# Side-chain changes in a minibinder against a TetR-family regulatory protein

The target was a TetR-family regulatory protein from Actinomycetes.

Target sequence: MTETPAHPRRPRADAARNRAAILDAARDALTSSGEDPALEAIARAAGVGIGTLYRNFPTREELVAAVYASELDAVLGTVGPLLETMPADAALREFMRRYAGFIATKRGMAESVRAGALRSAAASADTRRRVNEAIGLFLAEGAQQGVLRSDAVADDVTAAMIGVFLSTAQSSDPGQVDRLLDLVVRGLRVDG

Starting minibinder sequence: MNMVPYFNQEQKELREVAKDLIEQLRADGFHFVADEVQEALEEFERTGDLKKLMKLVVLYSPI

All structures and binding effects described here came from computation, and none was measured.

## Helix 1 of the binder

The first mutant, Glu13Leu, replaced a binder glutamate that lay against target Gly116 and hydrogen-bonded to its backbone. The mutant and its parent, the starting design, were predicted to bind about equally, and the parent was kept. Leucine gave up the hydrogen bond and rested against target Arg119 instead, so a nonpolar contact may have offset the polar one.

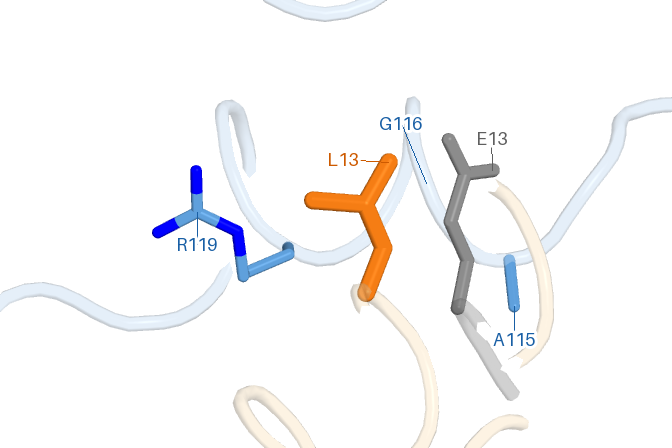
Glu13Leu near target Ala115, Gly116 and Arg119, with the old side chain gray, the new one orange and the target's residues blue. The close-ups each come from a single predicted structure, whose polar contacts are dashed; the text goes by what most predictions agree on, which may be fewer bonds.

In Glu10Arg/Val17Ile, the original Glu10 only grazed target Arg114 and Ala115, while Val17 packed against target Arg119. Predicted binding moved downward, and the pair was dropped. Ile17 shifted to target Leu118 and binder Val33 reached target Leu166, but binder Glu13 lost its hydrogen bond. Arg10 sat close to target Arg114, so charge repulsion may have contributed, although the two changes were not separated.

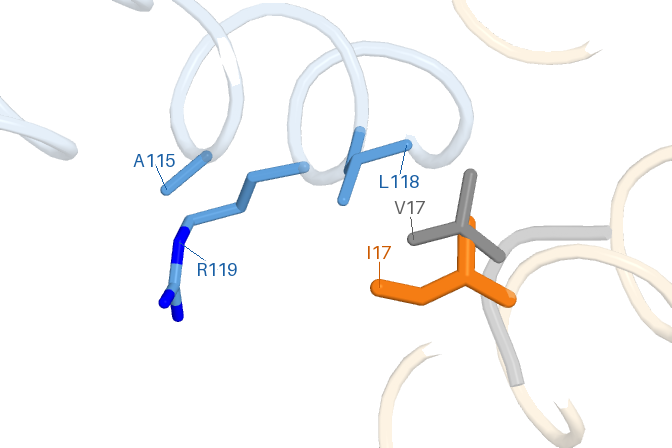
Val17Ile with target Ala115, Leu118 and Arg119.

Glu10Ala changed only the glutamate at the fringe of target Arg114 and Ala115. The model estimated that it diminished binding, and it was not kept. Ala10 made no lasting contact, and the Glu13 hydrogen bond again disappeared. Because Glu13Leu had lost that bond without cost, a likelier explanation was that Glu10 supplied a useful negative charge near target Arg114.

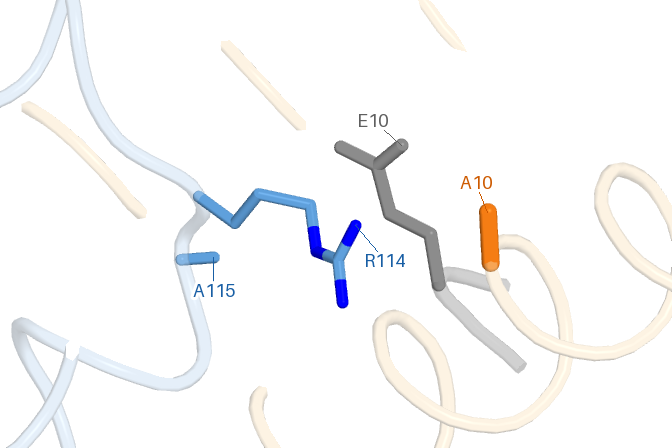
Glu10Ala with target Arg114 and Ala115.

Leu14Ala/Asp20Arg altered a leucine that brushed target Ala115 and an aspartate that formed a salt bridge with target Arg119. Predicted binding was on par with that of the parent, which stayed in place. Ala14 remained marginal, Arg20 found no steady partner, and the backbone of binder Ile63 gained a hydrogen bond to target Lys106. The salt bridge thus appeared dispensable, at least in this combination.

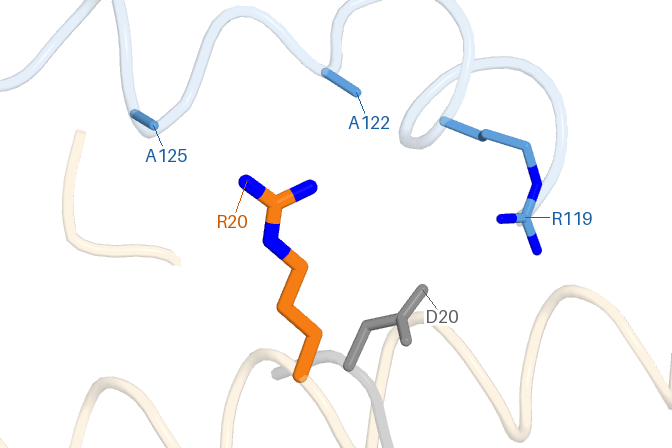
Asp20Arg with target Arg119, Ala122 and Ala125.

## The binder's C-terminal end

Ile63Val shortened the binder's terminal residue, which packed against target Tyr99, Ile103, Thr127 and Ile162. The mutant was predicted to bind more tightly and became the parent. Valine settled against target Ile162, Phe165 and Leu166. Binder Phe30 exchanged target Gly163 for Ala159, and binder Val33 reached target Leu166. The smaller branched side chain probably fitted this hydrophobic patch more comfortably.

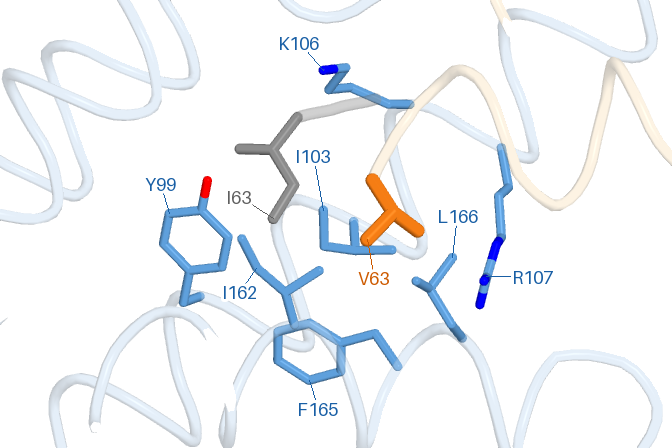
Ile63Val with target Tyr99, Ile103, Ile162, Phe165 and Leu166.

Pro62Ala replaced a proline that lay against target Lys106 and Arg107 and hydrogen-bonded to Lys106 through its backbone. Predicted binding moved in neither direction, so the parent was retained. Alanine preserved these contacts, although binder Val58 lost touch with target Glu111. The proline ring seemed unnecessary for an interaction that relied partly on the main chain.

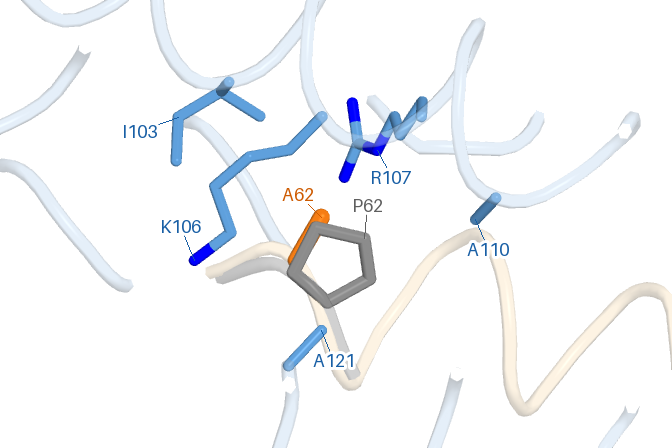
Pro62Ala with target Lys106, Arg107 and Ala110.

Ser61Leu/Pro62Ala combined the same alanine with a change at Ser61, which touched target Ala121 and shared a backbone-to-backbone hydrogen bond with target Ala123. The model estimated that the pair boosted binding, and both changes were carried forward. Leu61 packed against target Leu118, Ala121 and Ala122, while Ala62 kept the proline's contacts. Binder Val57 also reached target Leu118 and Val58 reached target Arg107, though some contacts elsewhere lapsed. Since Pro62Ala alone had been neutral, the gain probably came from leucine covering a nonpolar surface too large for serine.

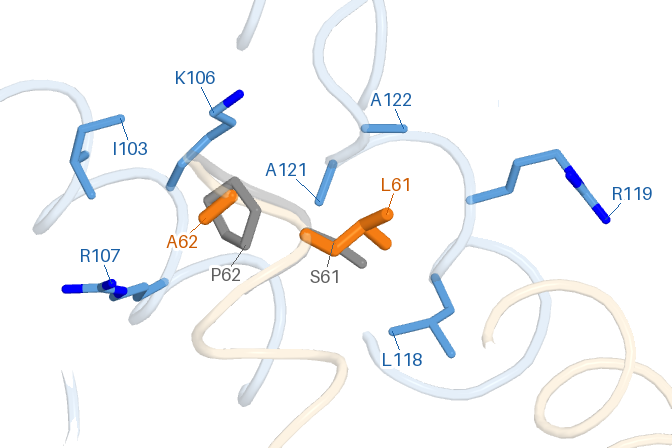
Ser61Leu/Pro62Ala with target Lys106, Arg107, Leu118, Ala121 and Ala122.

Leu61Tyr put an aromatic ring in place of the leucine lying on target Leu118, Ala121 and Ala122. Predicted binding was worse than that of the parent, and leucine stayed. Tyrosine traded target Ala121 for Arg119, and binder Val17, Met54 and Val57 all lost contact with target Leu118. Despite new contacts from binder Leu14 and Leu59, the larger ring appeared to disrupt the cluster around target Leu118.

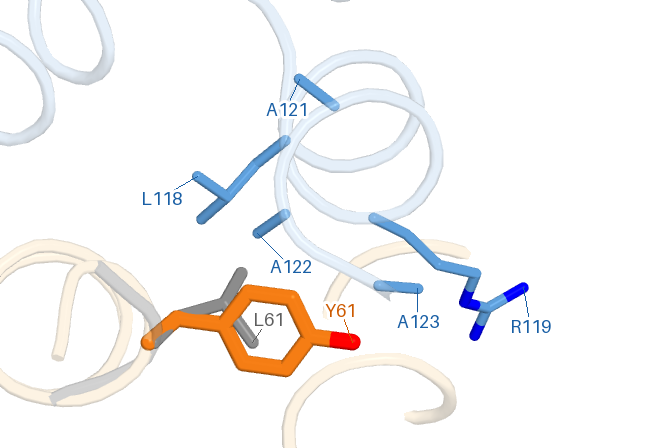
Leu61Tyr with target Leu118, Arg119, Ala121 and Ala122.

Val17Ala/Val63Ile changed two valines, the first on target Leu118 and Arg119 and the second on target Ile162, Phe165 and Leu166. The mutant was predicted to bind more weakly and was set aside. Ala17 no longer reached target Leu118, Ile63 exchanged target Ile162 for Ile103, and the salt bridge between binder Asp28 and target Arg128 broke. The result agreed with the earlier preference for valine at position 63, but thinner packing at position 17 could also have mattered.

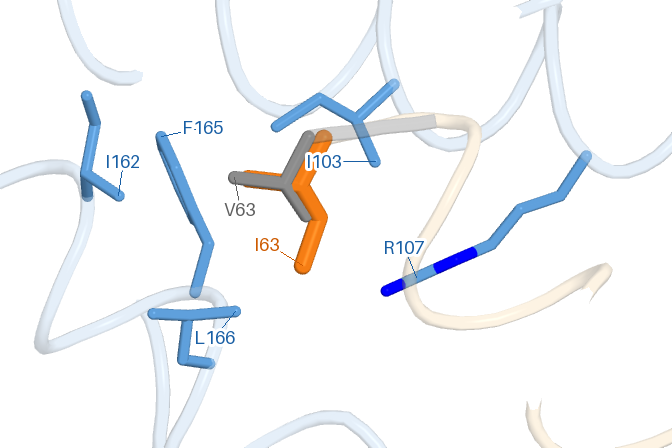
Val63Ile with target Ile103, Ile162, Phe165 and Leu166.

In Ala62Phe/Val63Pro, the original alanine contacted target Lys106 and Arg107, and the valine occupied the patch around target Phe165. Predicted binding moved sharply downward, and neither change was kept. Phe62 took over the surface of target Ile103, Ile162 and Leu166 and lacked the backbone hydrogen bond to Lys106. Pro63 moved to target Phe102, Lys106 and Thr127. The bulky ring and rigid proline together seemed to force a less favorable arrangement of the terminus.

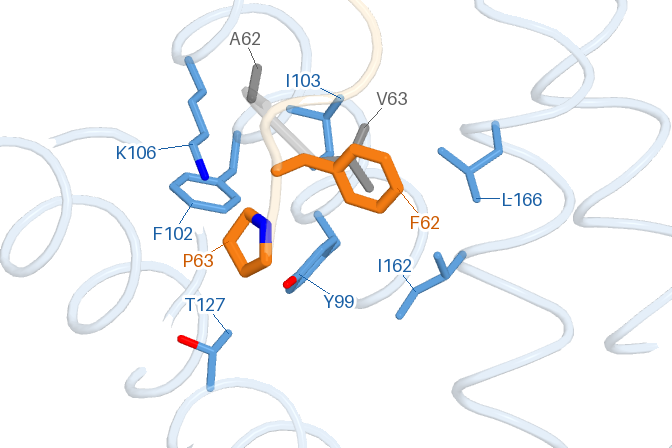
Ala62Phe/Val63Pro, with the old binder laid onto the new pose, near target Phe102, Ile103, Lys106, Thr127, Ile162 and Leu166.

## The facing surfaces of helices 1 and 3

Glu13Lys/Val58Ala changed the glutamate bonded to the backbone of target Gly116 and a valine resting on target Arg107 and Ala110. The model estimated that the pair diminished binding, so the parent was unchanged. Lys13 barely reached target Ala115 and Gly116, and Ala58 retained only Ala110. Binder Glu16 gained a salt bridge with target Arg119, while Val17 lost target Leu118. Either a positive charge near the target's arginines or reduced packing at position 58 could have been responsible.

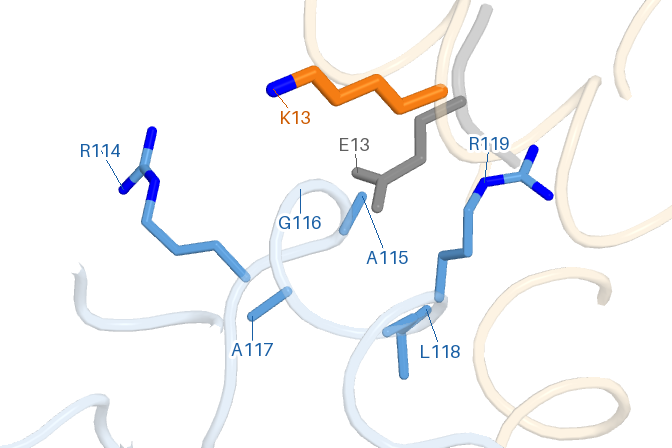
Glu13Lys with target Arg114, Ala115, Gly116 and Arg119.

Asp28Gly/Leu56Ile replaced the aspartate paired with target Arg128 and a leucine packed against target Gln170. Predicted binding fell below that of the parent, and the mutant was discarded. Gly28 made no steady contact, and Ile56 only skimmed Gln170. Binder Glu10 and Met54 gained target Ala115, but Val17 and Val57 lost target Leu118. The missing salt bridge was one plausible cause, as was glycine's tendency to loosen a helix, although a role for Ile56 could not be excluded.

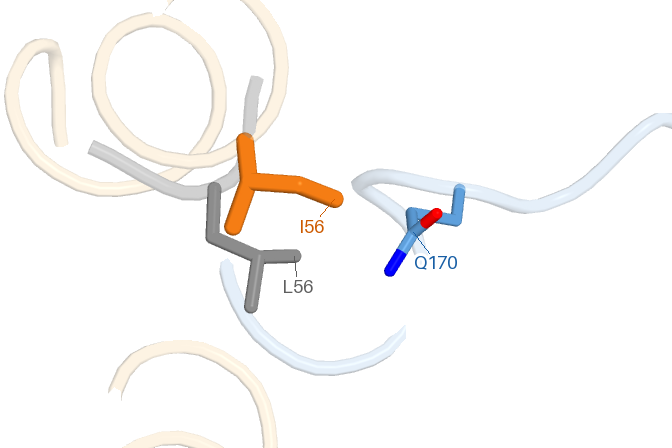
Leu56Ile with target Gln170.

Asp28Glu/Val63Asp lengthened the acidic partner of target Arg128 and placed a carboxylate where valine met target Ile162, Phe165 and Leu166. The mutant was predicted to bind far more weakly and was not adopted. It could not be placed reliably on the target, so no new contacts could be assigned. The cost of burying a charge in a hydrophobic patch was the likelier cause, but Asp28Glu was not examined alone.

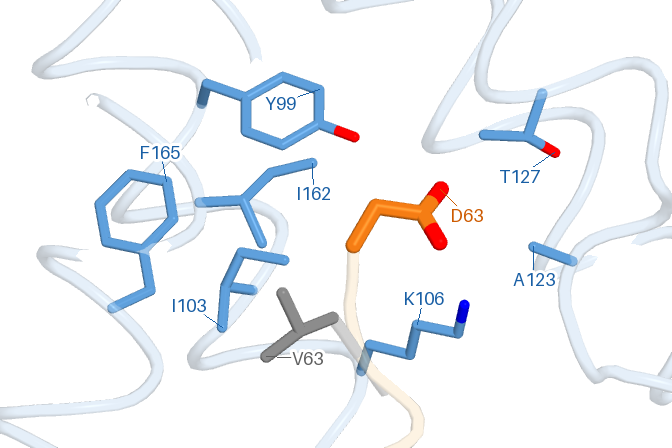
Val63Asp with target Tyr99, Ile103, Ile162 and Phe165.

Val17Leu/Val58Arg enlarged the valine on target Leu118 and Arg119 and the valine on target Arg107 and Ala110. Predicted binding moved upward, and this mutant became the parent. Leu17 kept its partners and added target Ala115. Arg58 packed against target Ala110 and Glu111 and hydrogen-bonded to the Ala110 backbone. Binder Phe30 and Leu59 regained target Gly163 and Gln170, respectively, while Met54 and Val57 left target Leu118 and Leu61 left target Ala121. Longer reach may have helped at either position, and neither change could be credited alone.

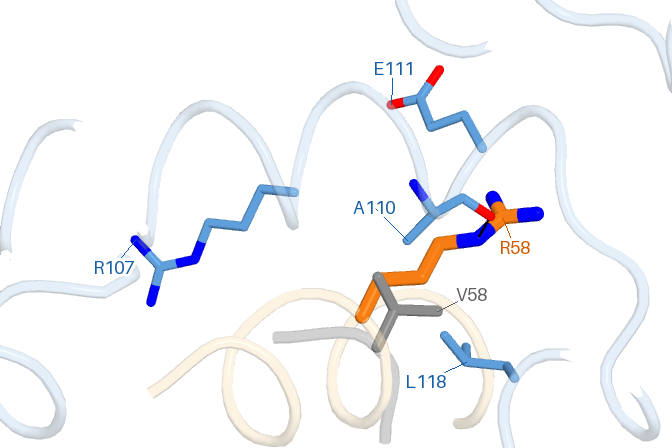
Val58Arg with target Arg107, Ala110 and Glu111.

Asp20Asn/Leu25Phe neutralized the partner of target Arg119 and enlarged a leucine that lay on target Leu166. The model estimated that the pair greatly diminished binding, and it was dropped. Asn20 had no stable partner, Phe25 still touched Leu166, and binder Phe30 lost target Gly163 as Leu61 regained target Ala121. Because Leu14Ala/Asp20Arg had tolerated loss of the same salt bridge, crowding by Phe25 was a reasonable suspect, though the contacts did not explain so large a drop.

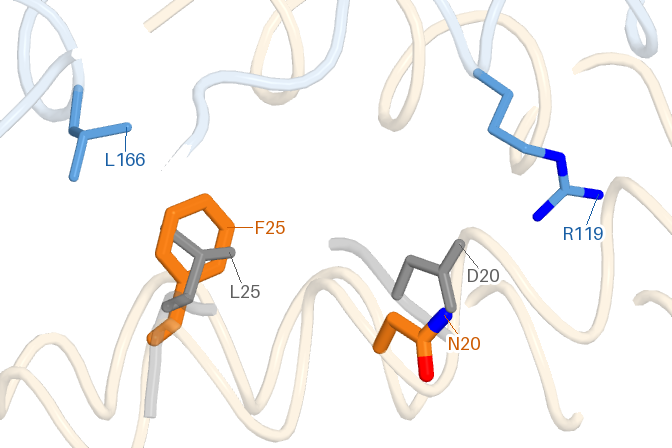
Asp20Asn/Leu25Phe with target Arg119 and Leu166.

Asp20Glu/Leu59Thr changed the same aspartate along with a leucine that packed against target Arg107, Ala169 and Gln170 and hydrogen-bonded to Arg107 through its backbone. Predicted binding was far worse than that of the parent, which was retained. Glu20 preserved the salt bridge and Thr59 the backbone bond, but threonine packed only against Ala169. This pointed to the lost leucine packing as the probable cause, without isolating it.

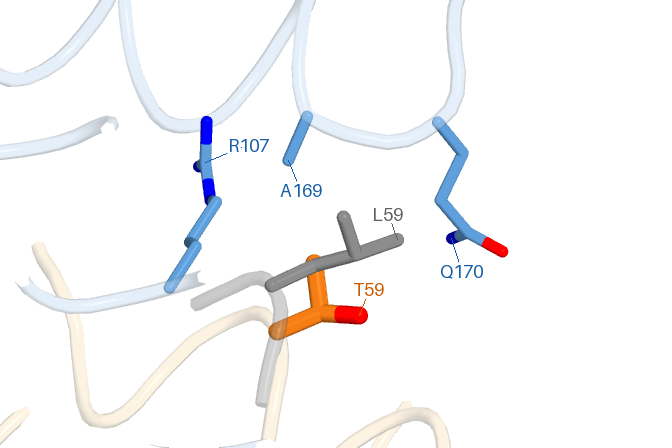
Leu59Thr with target Arg107, Ala169 and Gln170.

Leu56Met replaced a leucine that, in this parent, made only glancing contact with target Gln170. Mutant and parent were predicted to bind about equally, and leucine was kept. Methionine made no persistent contact, suggesting that this position contributed little to the interface.

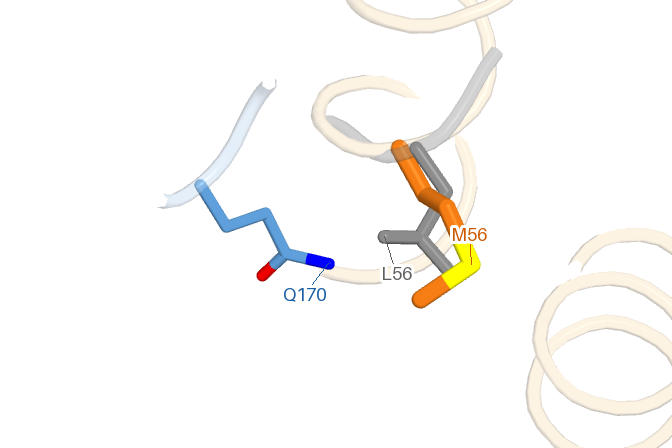
Leu56Met with target Gln170.

## What the predictions favored on this target

The best design carried Val17Leu/Val58Arg/Ser61Leu/Pro62Ala/Ile63Val. It was predicted to bind far better than the starting design, and its interface was modelled with confidence.

Final sequence: MNMVPYFNQEQKELRELAKDLIEQLRADGFHFVADEVQEALEEFERTGDLKKLMKLVRLYLAV

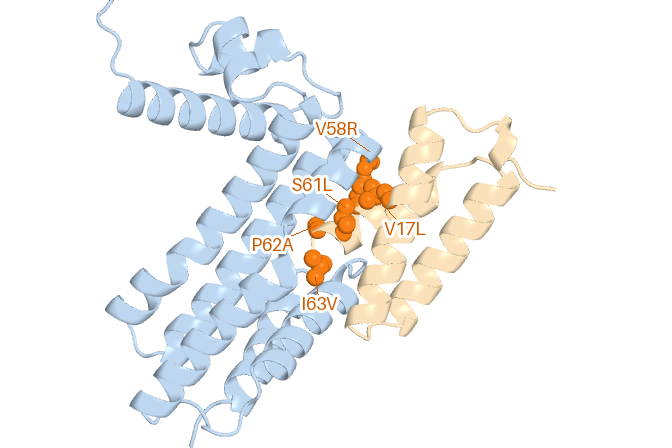
The final complex, with the target pale blue, the binder pale orange and the side chains that differ from the start shown as orange spheres.

The predictions favored closely sized nonpolar side chains on two target surfaces. On the patch formed by target Ile103, Ile162, Phe165 and Leu166, binder position 63 did better with valine than isoleucine, with binder Leu25, Phe30 and Tyr60 also covering Leu166. Around target Leu118, binder position 61 preferred leucine to serine or tyrosine, and leucine at position 17 belonged to a favorable pair. Binder Leu59 appeared to need its full side chain against target Arg107, Ala169 and Gln170, whereas position 62 accepted either alanine or proline, each with a backbone bond to target Lys106.

Among polar residues, the predictions favored binder Glu10 near target Arg114 and, on the evidence of paired changes, Asp28 opposite target Arg128 and Arg58 beside target Ala110 and Glu111. Binder Glu36 and Tyr60 hydrogen-bonded to target Gln170 but were never varied. The Glu13 hydrogen bond and the Asp20 salt bridge appeared less essential, and position 56 tolerated methionine.

The predictions argued against tyrosine at binder position 61 and against removing the negative charge at position 10. The largest predicted losses came from double mutants containing aspartate or proline at position 63, phenylalanine at position 25 or 62, or threonine at position 59. Added charge, excess bulk and reduced packing in the hydrophobic center of the interface were therefore the main features to avoid.